Interviewer: The site has a glutamine standing among alanines on a helix, a polar side chain on a largely nonpolar patch. It belongs to our target, a nuclear transport factor 2 family protein from Rhodanobacteraceae.

The target sequence is: MMALTVATWHEIVRTRDARRLVDLLAEDVVFHSPVVHTPQRGKAITTQYLAAALHVLGNDTFRYLREICGDRDAVLEFQLELDGIEVNGVDMMRWDGEGRITEFKVMLRPLKAVNLVHAKMGEMLQASRHVAGTPEAEAAYRSTASDGKGQPA

The starting design, a 67-residue minibinder, is: MSAEEEIEEAMKKFKKMVEEAKENGEPDDGELSEKIIREFLYLAALAAKAGDKDAMEEIFKVFALFQ

Backbone model:
């Protein structure tokens, strides 16, 4: 039997409608990006990452492959095609006794997919990041002509 | 109401909520934070459904100011 937490997450992914995240995530949830080294703590920042990921990775080729569910955790393997590149990864989640997600970790393969997703997430999240108070940093950010590909996320 | 009008109204509300939070601070119970998160997600869902890339970018930019 699929836990209610996992069923709710599947509904969010299927509909590409993340509004239920506010009730699904614990206040102290920790998010582990497949790219950024430092884990992110808190419902607001985790919501931002997951909403961005849903937008970036959500298309008609997305599907979950194998799913391994324990009493309070799950590993959901997924696959999609993005810009002609096959993306394969896992969503790993853990939840508390109330069914609220306390840890969400994403891993991806292969390297080409990691780089592509990094670039697209970076575009989404850099548009949302606090730009440092220097005009040069904002100008570089707004200009996509600098340094080319592989933007940080 | 058209999708464009709905997004415009929701964006105006969302920006006002974020600005008020920045000016007045958070309530003791975190209620304002939760309301801002709910409005962010609602607006993101609307923009995604409409395919409105400009709105989506603005939504994330405004939310980053809250954090």
């Amino acid at each position: 039997m699929m836990a209610l937490t996992v069923a709710t997450w599947h509904e969010i992914v299927r509909t590409r409608d993340a509004r239920r995240l506010v009730d699904l995530l614990a206040e102290d949830v920790v998010f582990h990006s497949p790219v950024v080294h430092t884990p992110q703590r808190g419902k607001a920042i985790t919501t931002q990452y997951l909403a961005a990921a849903l937008h970036v990775l959500g298309n008609d080729t997305f599907r979950y492959l194998r799913e391994i569910c324990g009493d309070r955790d799950a590993v959901l393997e997924f696959q999609l095609e993005l810009d002609g590149i096959e993306v394969n990864g896992v969503d790993m989640m853990r939840w508390d006794g109330e069914g609220r997600i306390t840890e969400f970790k994403v891993m991806l393969r292969p390297l080409k997919a990691v780089n592509l997703v990094h670039a697209k997430m970076g575009e989404m999240l850099q548009a949302s990041r606090h730009v440092a108070g220097t005009p040069e940093a904002e100008a570089a950010y707004r200009s996509t002509a600098s340094d080319g590909k592989g933007q940080p996320a | 109401m058209s999708a464009e009008e709905e997004i415009e109204e929701a964006m105006k509300k969302f920006k006002k909520m974020v600005e008020e939070a920045k000016e007045n601070g958070e309530p003791d119970d975190g209620e304002l934070s939760e309301k801002i998160i709910r409005e962010f997600l609602y607006l993101a869902a609307l923009a995604a459904k409409a395919g409105d890339k400009d709105a989506m970018e603005e939504i994330f930019k405004v939310f980053a100011l809250f954090q």

How do they meet?

Designer: That glutamine is the target's Q48, and the binder covers it and its surroundings with its second and third helices and its tail. All the structures and binding changes here are predictions, not measurements. Each trial mutates the binder and is compared with the parent, the best design so far.

Interviewer: What does F60K+L65F do to the strength of the complex?

Designer: It weakens it sharply in the prediction, leaving no reliable pose. In the parent's third helix, F60 lies against the target's Q48, A51, A52 and M124, while L65 only grazes the target's H130. Putting a charge in the ring's place is the likelier cause, though the mutations come together.

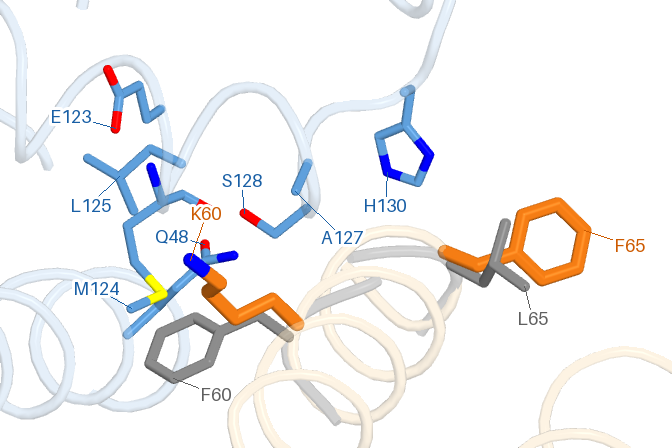
F60K+L65F on the parent's pose near the target's Q48, M124 and H130, with old side chains gray, new ones orange and target residues blue. Dashes in these pictures mark polar contacts in a single prediction; the description keeps to bonds found in a majority of the models.

Interviewer: Is R38L+F40T+L41Y an improvement or a regression?

Designer: A large predicted regression, with no dependable placement. On the second helix, it removes R38's salt bridge to the target's D23, takes F40's ring off the target's T47, Q48 and A51, and enlarges L41 beside the target's A18 and R19. Any of these could be responsible.

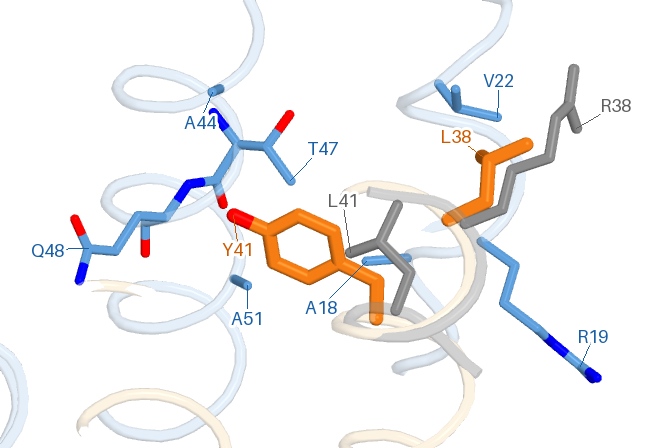
L41Y and R38L on the parent's pose, with the target's A18, R19, V22 and T47.

Interviewer: Would you expect E34R+R38Q+F63M to destabilise the complex?

Designer: Yes, severely, and the modelled pose becomes uncertain. The parent's E34 sits near a like charge, the target's D23, so reversing it seems reasonable. But glutamine cannot keep R38's salt bridge, and methionine lacks the flat ring that F63 rests on the target's A44 and Q48.

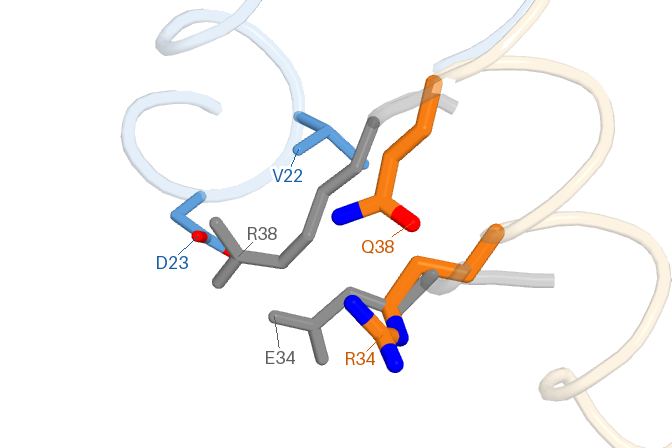
E34R and R38Q beside the target's V22 and D23.

Interviewer: How would binding shift with E57K?

Designer: It would probably strengthen. The third helix's E57 touches the target's A127, whereas lysine finds no lasting partner, so the contacts don't explain the gain. This variant becomes the parent.

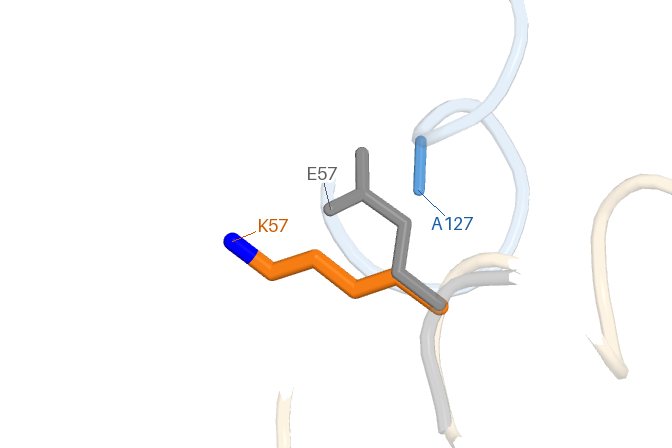
E57K with the target's A127.

Interviewer: Is F60E an improvement?

Designer: No, it's a big step backward in predicted binding, and no convincing pose remains. The parent's F60 now reaches the target's L125 as well as A51, A52, M124 and Q48. With just one mutation, we can infer that this mostly nonpolar hollow suits a ring far better than a carboxylate, which is costly to take out of water.

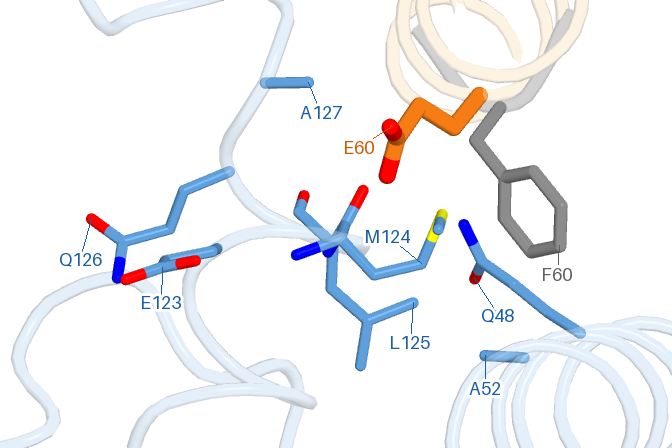
F60E on the parent's pose, with the target's Q48, A52, M124 and L125.

Interviewer: What does E34K+I37V+Q67N do to the complex?

Designer: It greatly weakens computed binding, and the binder's position is unresolved. The parent's I37 fits against the target's V22, K43, A44 and T47, while the tail's Q67 hydrogen-bonds to the target's Q48 and the backbone of A44 and I45. Shortening both may cost reach, but their effects can't be separated from the charge reversal.

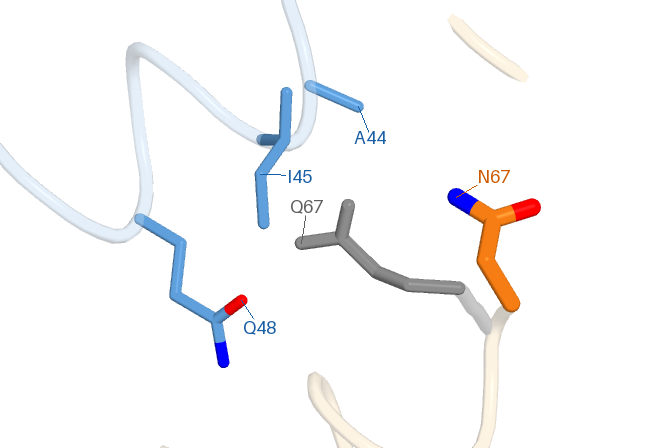
Q67N on the parent's pose, beside the target's A44, I45 and Q48.

Interviewer: Is A45H+K53E a gain or a loss?

Designer: A predicted gain. On the second helix, A45 merely touches the target's R19; histidine hydrogen-bonds to it and reaches the target's D17 too. On the third, K53 has no regular partner, but glutamate hydrogen-bonds to the target's H55. Either new polar pairing could help, and both mutations carry forward.

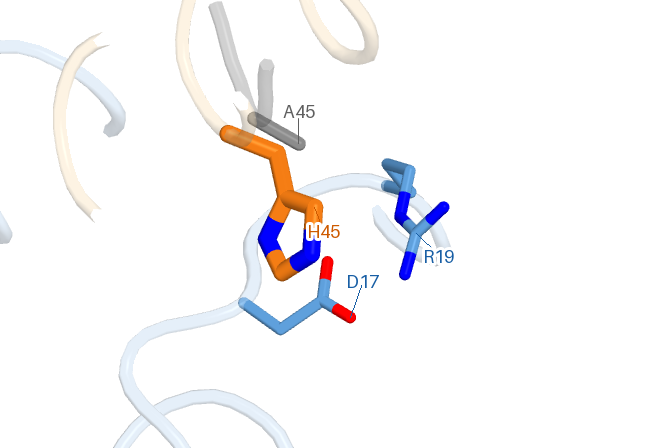
A45H beside the target's D17 and R19.

Interviewer: Would Y42V+F60R destabilise the complex?

Designer: Yes, it is likely much less stable, with no trustworthy pose. The binder's Y42 only brushes the target's R19, so suspicion falls on F60R. Like lysine and glutamate, arginine brings charge to the patch around the target's A52 and M124.

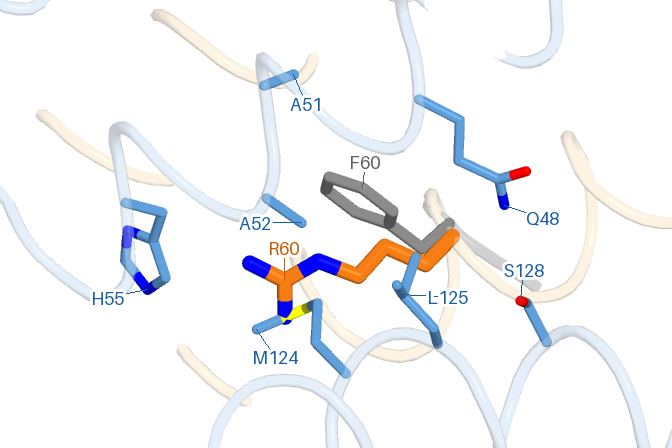
F60R on the parent's pose, with the target's A51, A52, M124 and L125.

Interviewer: How would binding respond to G30P+E34R+Q67L?

Designer: It is expected to strengthen. The binder's E34 faces the target's acidic D23 and E27; arginine turns repulsion into a salt bridge with E27, though it approaches the target's positive K43. L67 trades glutamine's hydrogen bonds for packing against the target's A44, I45 and Q48, and P30 just skims E27.

No single mutation can take the credit, and all three enter the parent. Since E34R is tolerated here, its earlier companions R38Q and F63M look more suspect.

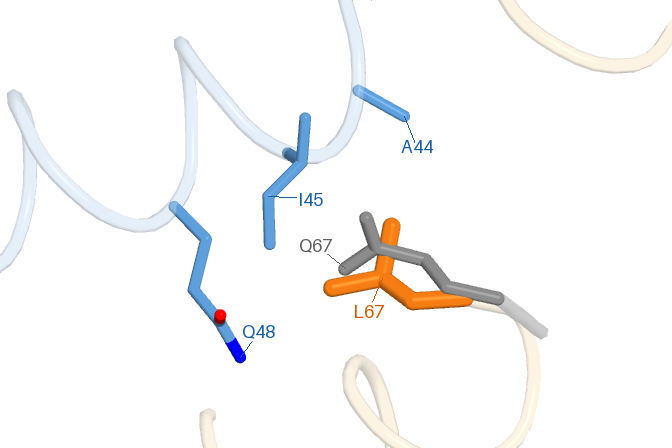
Q67L with the target's A44, I45 and Q48.

Interviewer: Does Y42D+F63Y improve on that?

Designer: No, it's predicted to be on par. Y63 keeps the ring against the target's A44 and Q48 and adds a hydrogen bond to A44's backbone, but the binder's F40 loses touch with Q48, perhaps offsetting that. Binder position 42 stays marginal, and the parent stands.

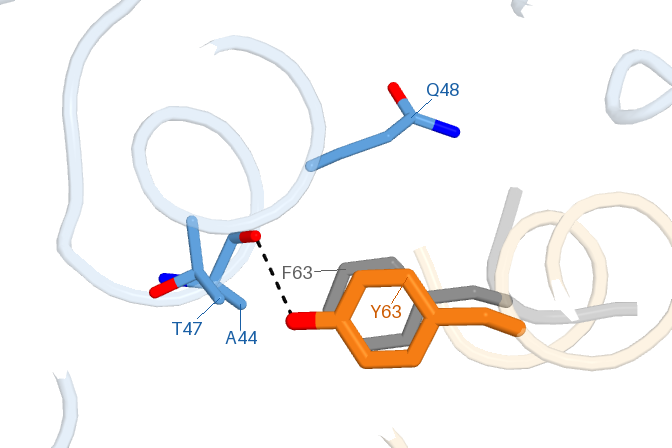
F63Y beside the target's A44, T47 and Q48.

Interviewer: What does F40L do to binding?

Designer: It weakens it heavily in the model. The binder's F40 spans the target's T47, Q48 and A51, whereas leucine makes no stable contact. The pose moves, and the binder's I37 comes off the target's V22, K43 and A44, a loss that new contacts with the target's R16, R19 and H55 don't repay. The broad ring apparently helps seat the whole helix.

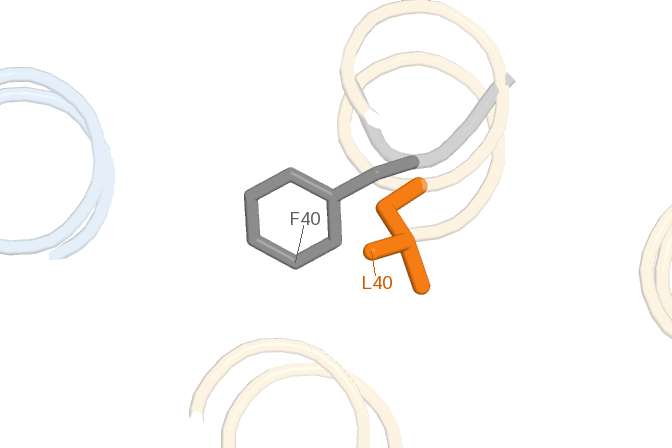
F40L, with the parent laid onto the variant's pose.

Interviewer: Is I37V+A48K an advance or a regression?

Designer: A regression, by the prediction. Valine, one carbon shorter, no longer reaches the target's K43. The binder's A48 has no steady partner, and lysine there brings positive charge near the target's R16. The binder's M56 also leaves the target's M124. Lost packing and repulsion may both contribute.

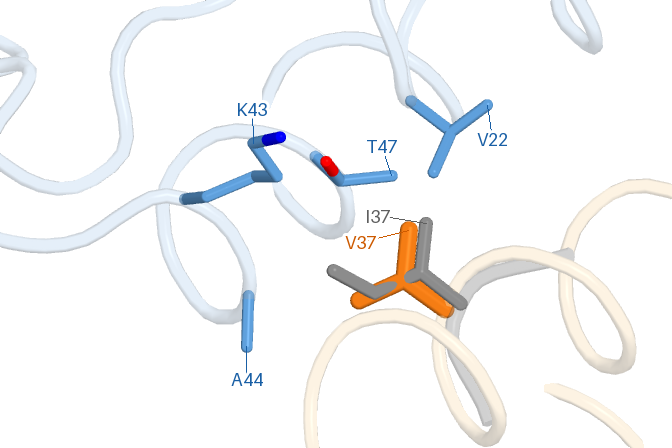
I37V with the target's V22, K43, A44 and T47.

Interviewer: Would you expect D54K to destabilise the complex?

Designer: No, stability likely stays the same. Neither side chain at this third-helix position engages the target consistently, which probably explains the indifference to charge. The parent keeps D54.

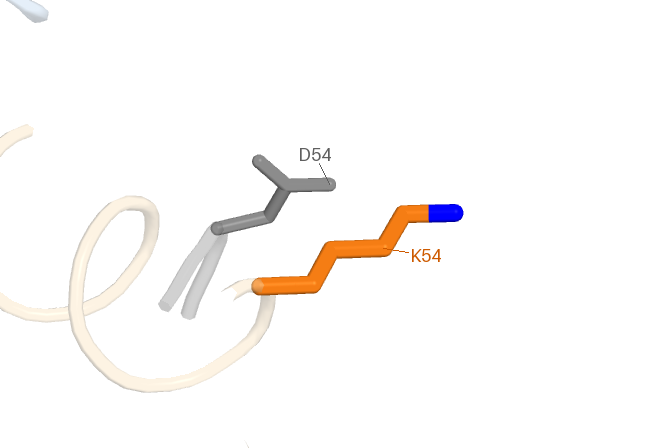
D54K, with no target residue near enough to draw.

Interviewer: How would binding shift with S33F+H45K?

Designer: It would likely weaken a great deal. The binder's S33 hardly meets the target's A44, while phenylalanine presses on both A44 and K43. K45 still touches the target's D17 but loses the hydrogen bond to R19. The pose moves, pulling the binder's I37 off the target's T47. Added bulk or a lysine near arginine could be the cause.

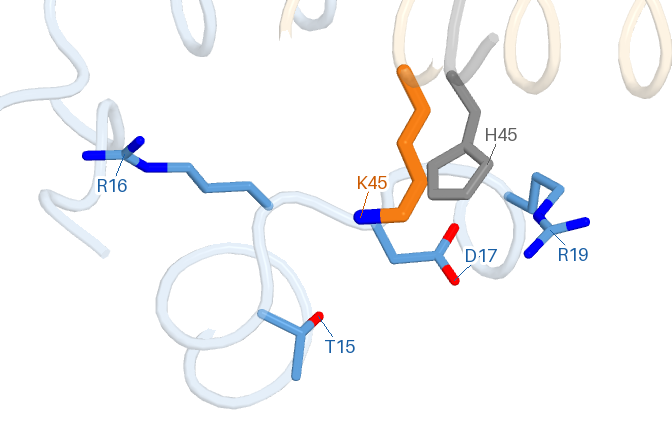
H45K beside the target's R16, D17 and R19.

Interviewer: Is P30I+E53D an improvement?

Designer: No, it's level in predicted binding. I30 rests against the target's E27, and the binder's R34 gains a salt bridge to the target's D23 and a hydrogen bond to V22's backbone. But the shorter D53 loses the hydrogen bond to the target's H55. These may cancel, and neither mutation is kept.

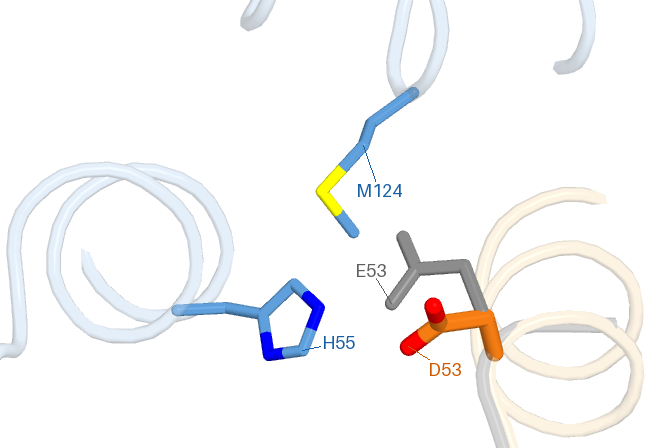
E53D with the target's H55 and M124.

Interviewer: What does R34H+F66Y do to the complex?

Designer: Nothing notable is predicted. H34 still lies on the target's V22, replacing the salt bridge and nearby repulsion with hydrogen bonds to the target's E27 and K43, seemingly an even exchange. Either ring at binder position 66 only grazes the target's A44. The parent is unchanged.

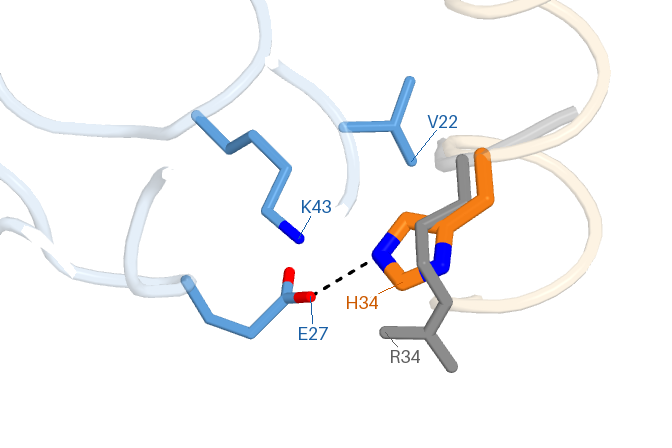
R34H among the target's V22, E27 and K43.

Interviewer: Is S33I better or worse?

Designer: Neither; its computed binding matches the parent's. Like serine, isoleucine scarcely reaches the target's A44, so its extra nonpolar surface seems to go unused. The binder's F40 slips off the target's Q48 without evident cost. S33 stays.

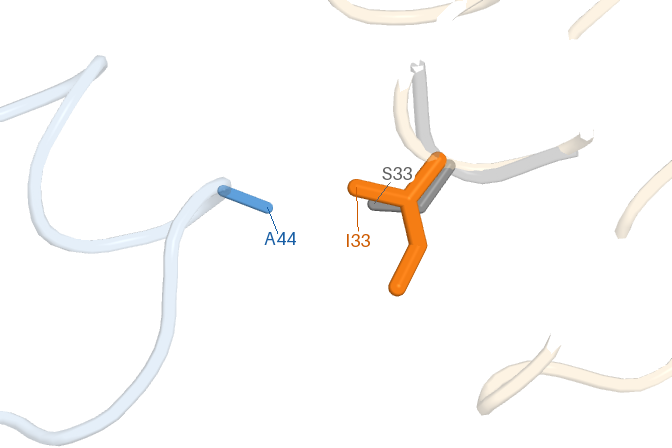
S33I beside the target's A44.

Interviewer: Would L41M+H45Q+L67Q destabilise the complex?

Designer: Yes, the predicted loss is large. M41 keeps leucine's contacts and adds the target's A51. Q45 retains the hydrogen bond to the target's R19 but no longer packs against it. Q67 restores the tail's hydrogen bonds in place of leucine's packing on the target's Q48, and the binder's R34 loses its salt bridge to the target's E27. With so much retained, the contacts only partly explain the drop.

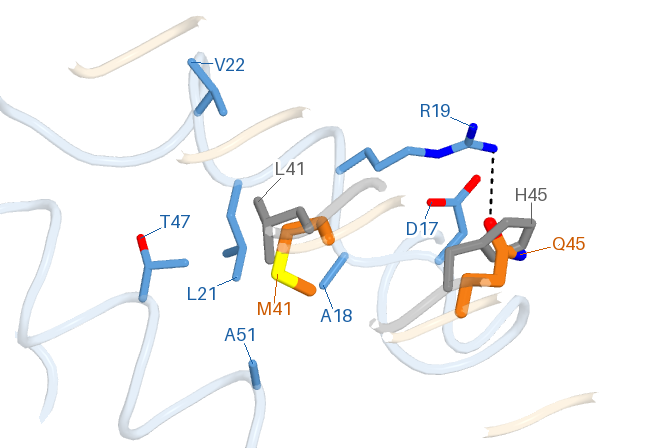
L41M and H45Q near the target's D17, A18, R19, T47 and A51.

Interviewer: Which design comes out best overall?

Designer: The one carrying G30P+E34R+A45H+K53E+E57K+Q67L. It is predicted to bind far better than the start, with a confidently modelled interface.

Its sequence is: MSAEEEIEEAMKKFKKMVEEAKENGEPDDPELSRKIIREFLYLAHLAAKAGDEDAMKEIFKVFALFL

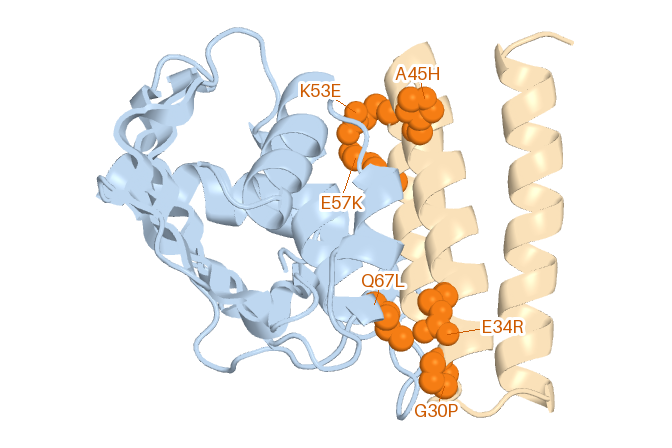
The whole final complex, target pale blue and binder pale orange, with side chains that differ from the start as orange spheres.

Interviewer: So what does this target want from a binder?

Designer: The predictions favor an aromatic core, most clearly the binder's F40 over the target's T47, Q48 and A51, and F60 against the target's A52, M124 and L125. Nonpolar I37, L41, M56 and L67 surround them on the binder, with phenylalanine or tyrosine at 63.

At the rim, they favor matched polar partners, though these are only tested in combinations. Binder position 34 takes arginine or histidine facing the target's E27, R38 pairs with the target's D23, H45 with the target's R19, and E53 with the target's H55. The binder's K57 is also favored, for no visible reason.

The clearest things to avoid are charge at binder position 60 and loss of the ring at 40. More tentatively, avoid shortening I37, replacing R38, or putting lysine near the target's R16 and R19.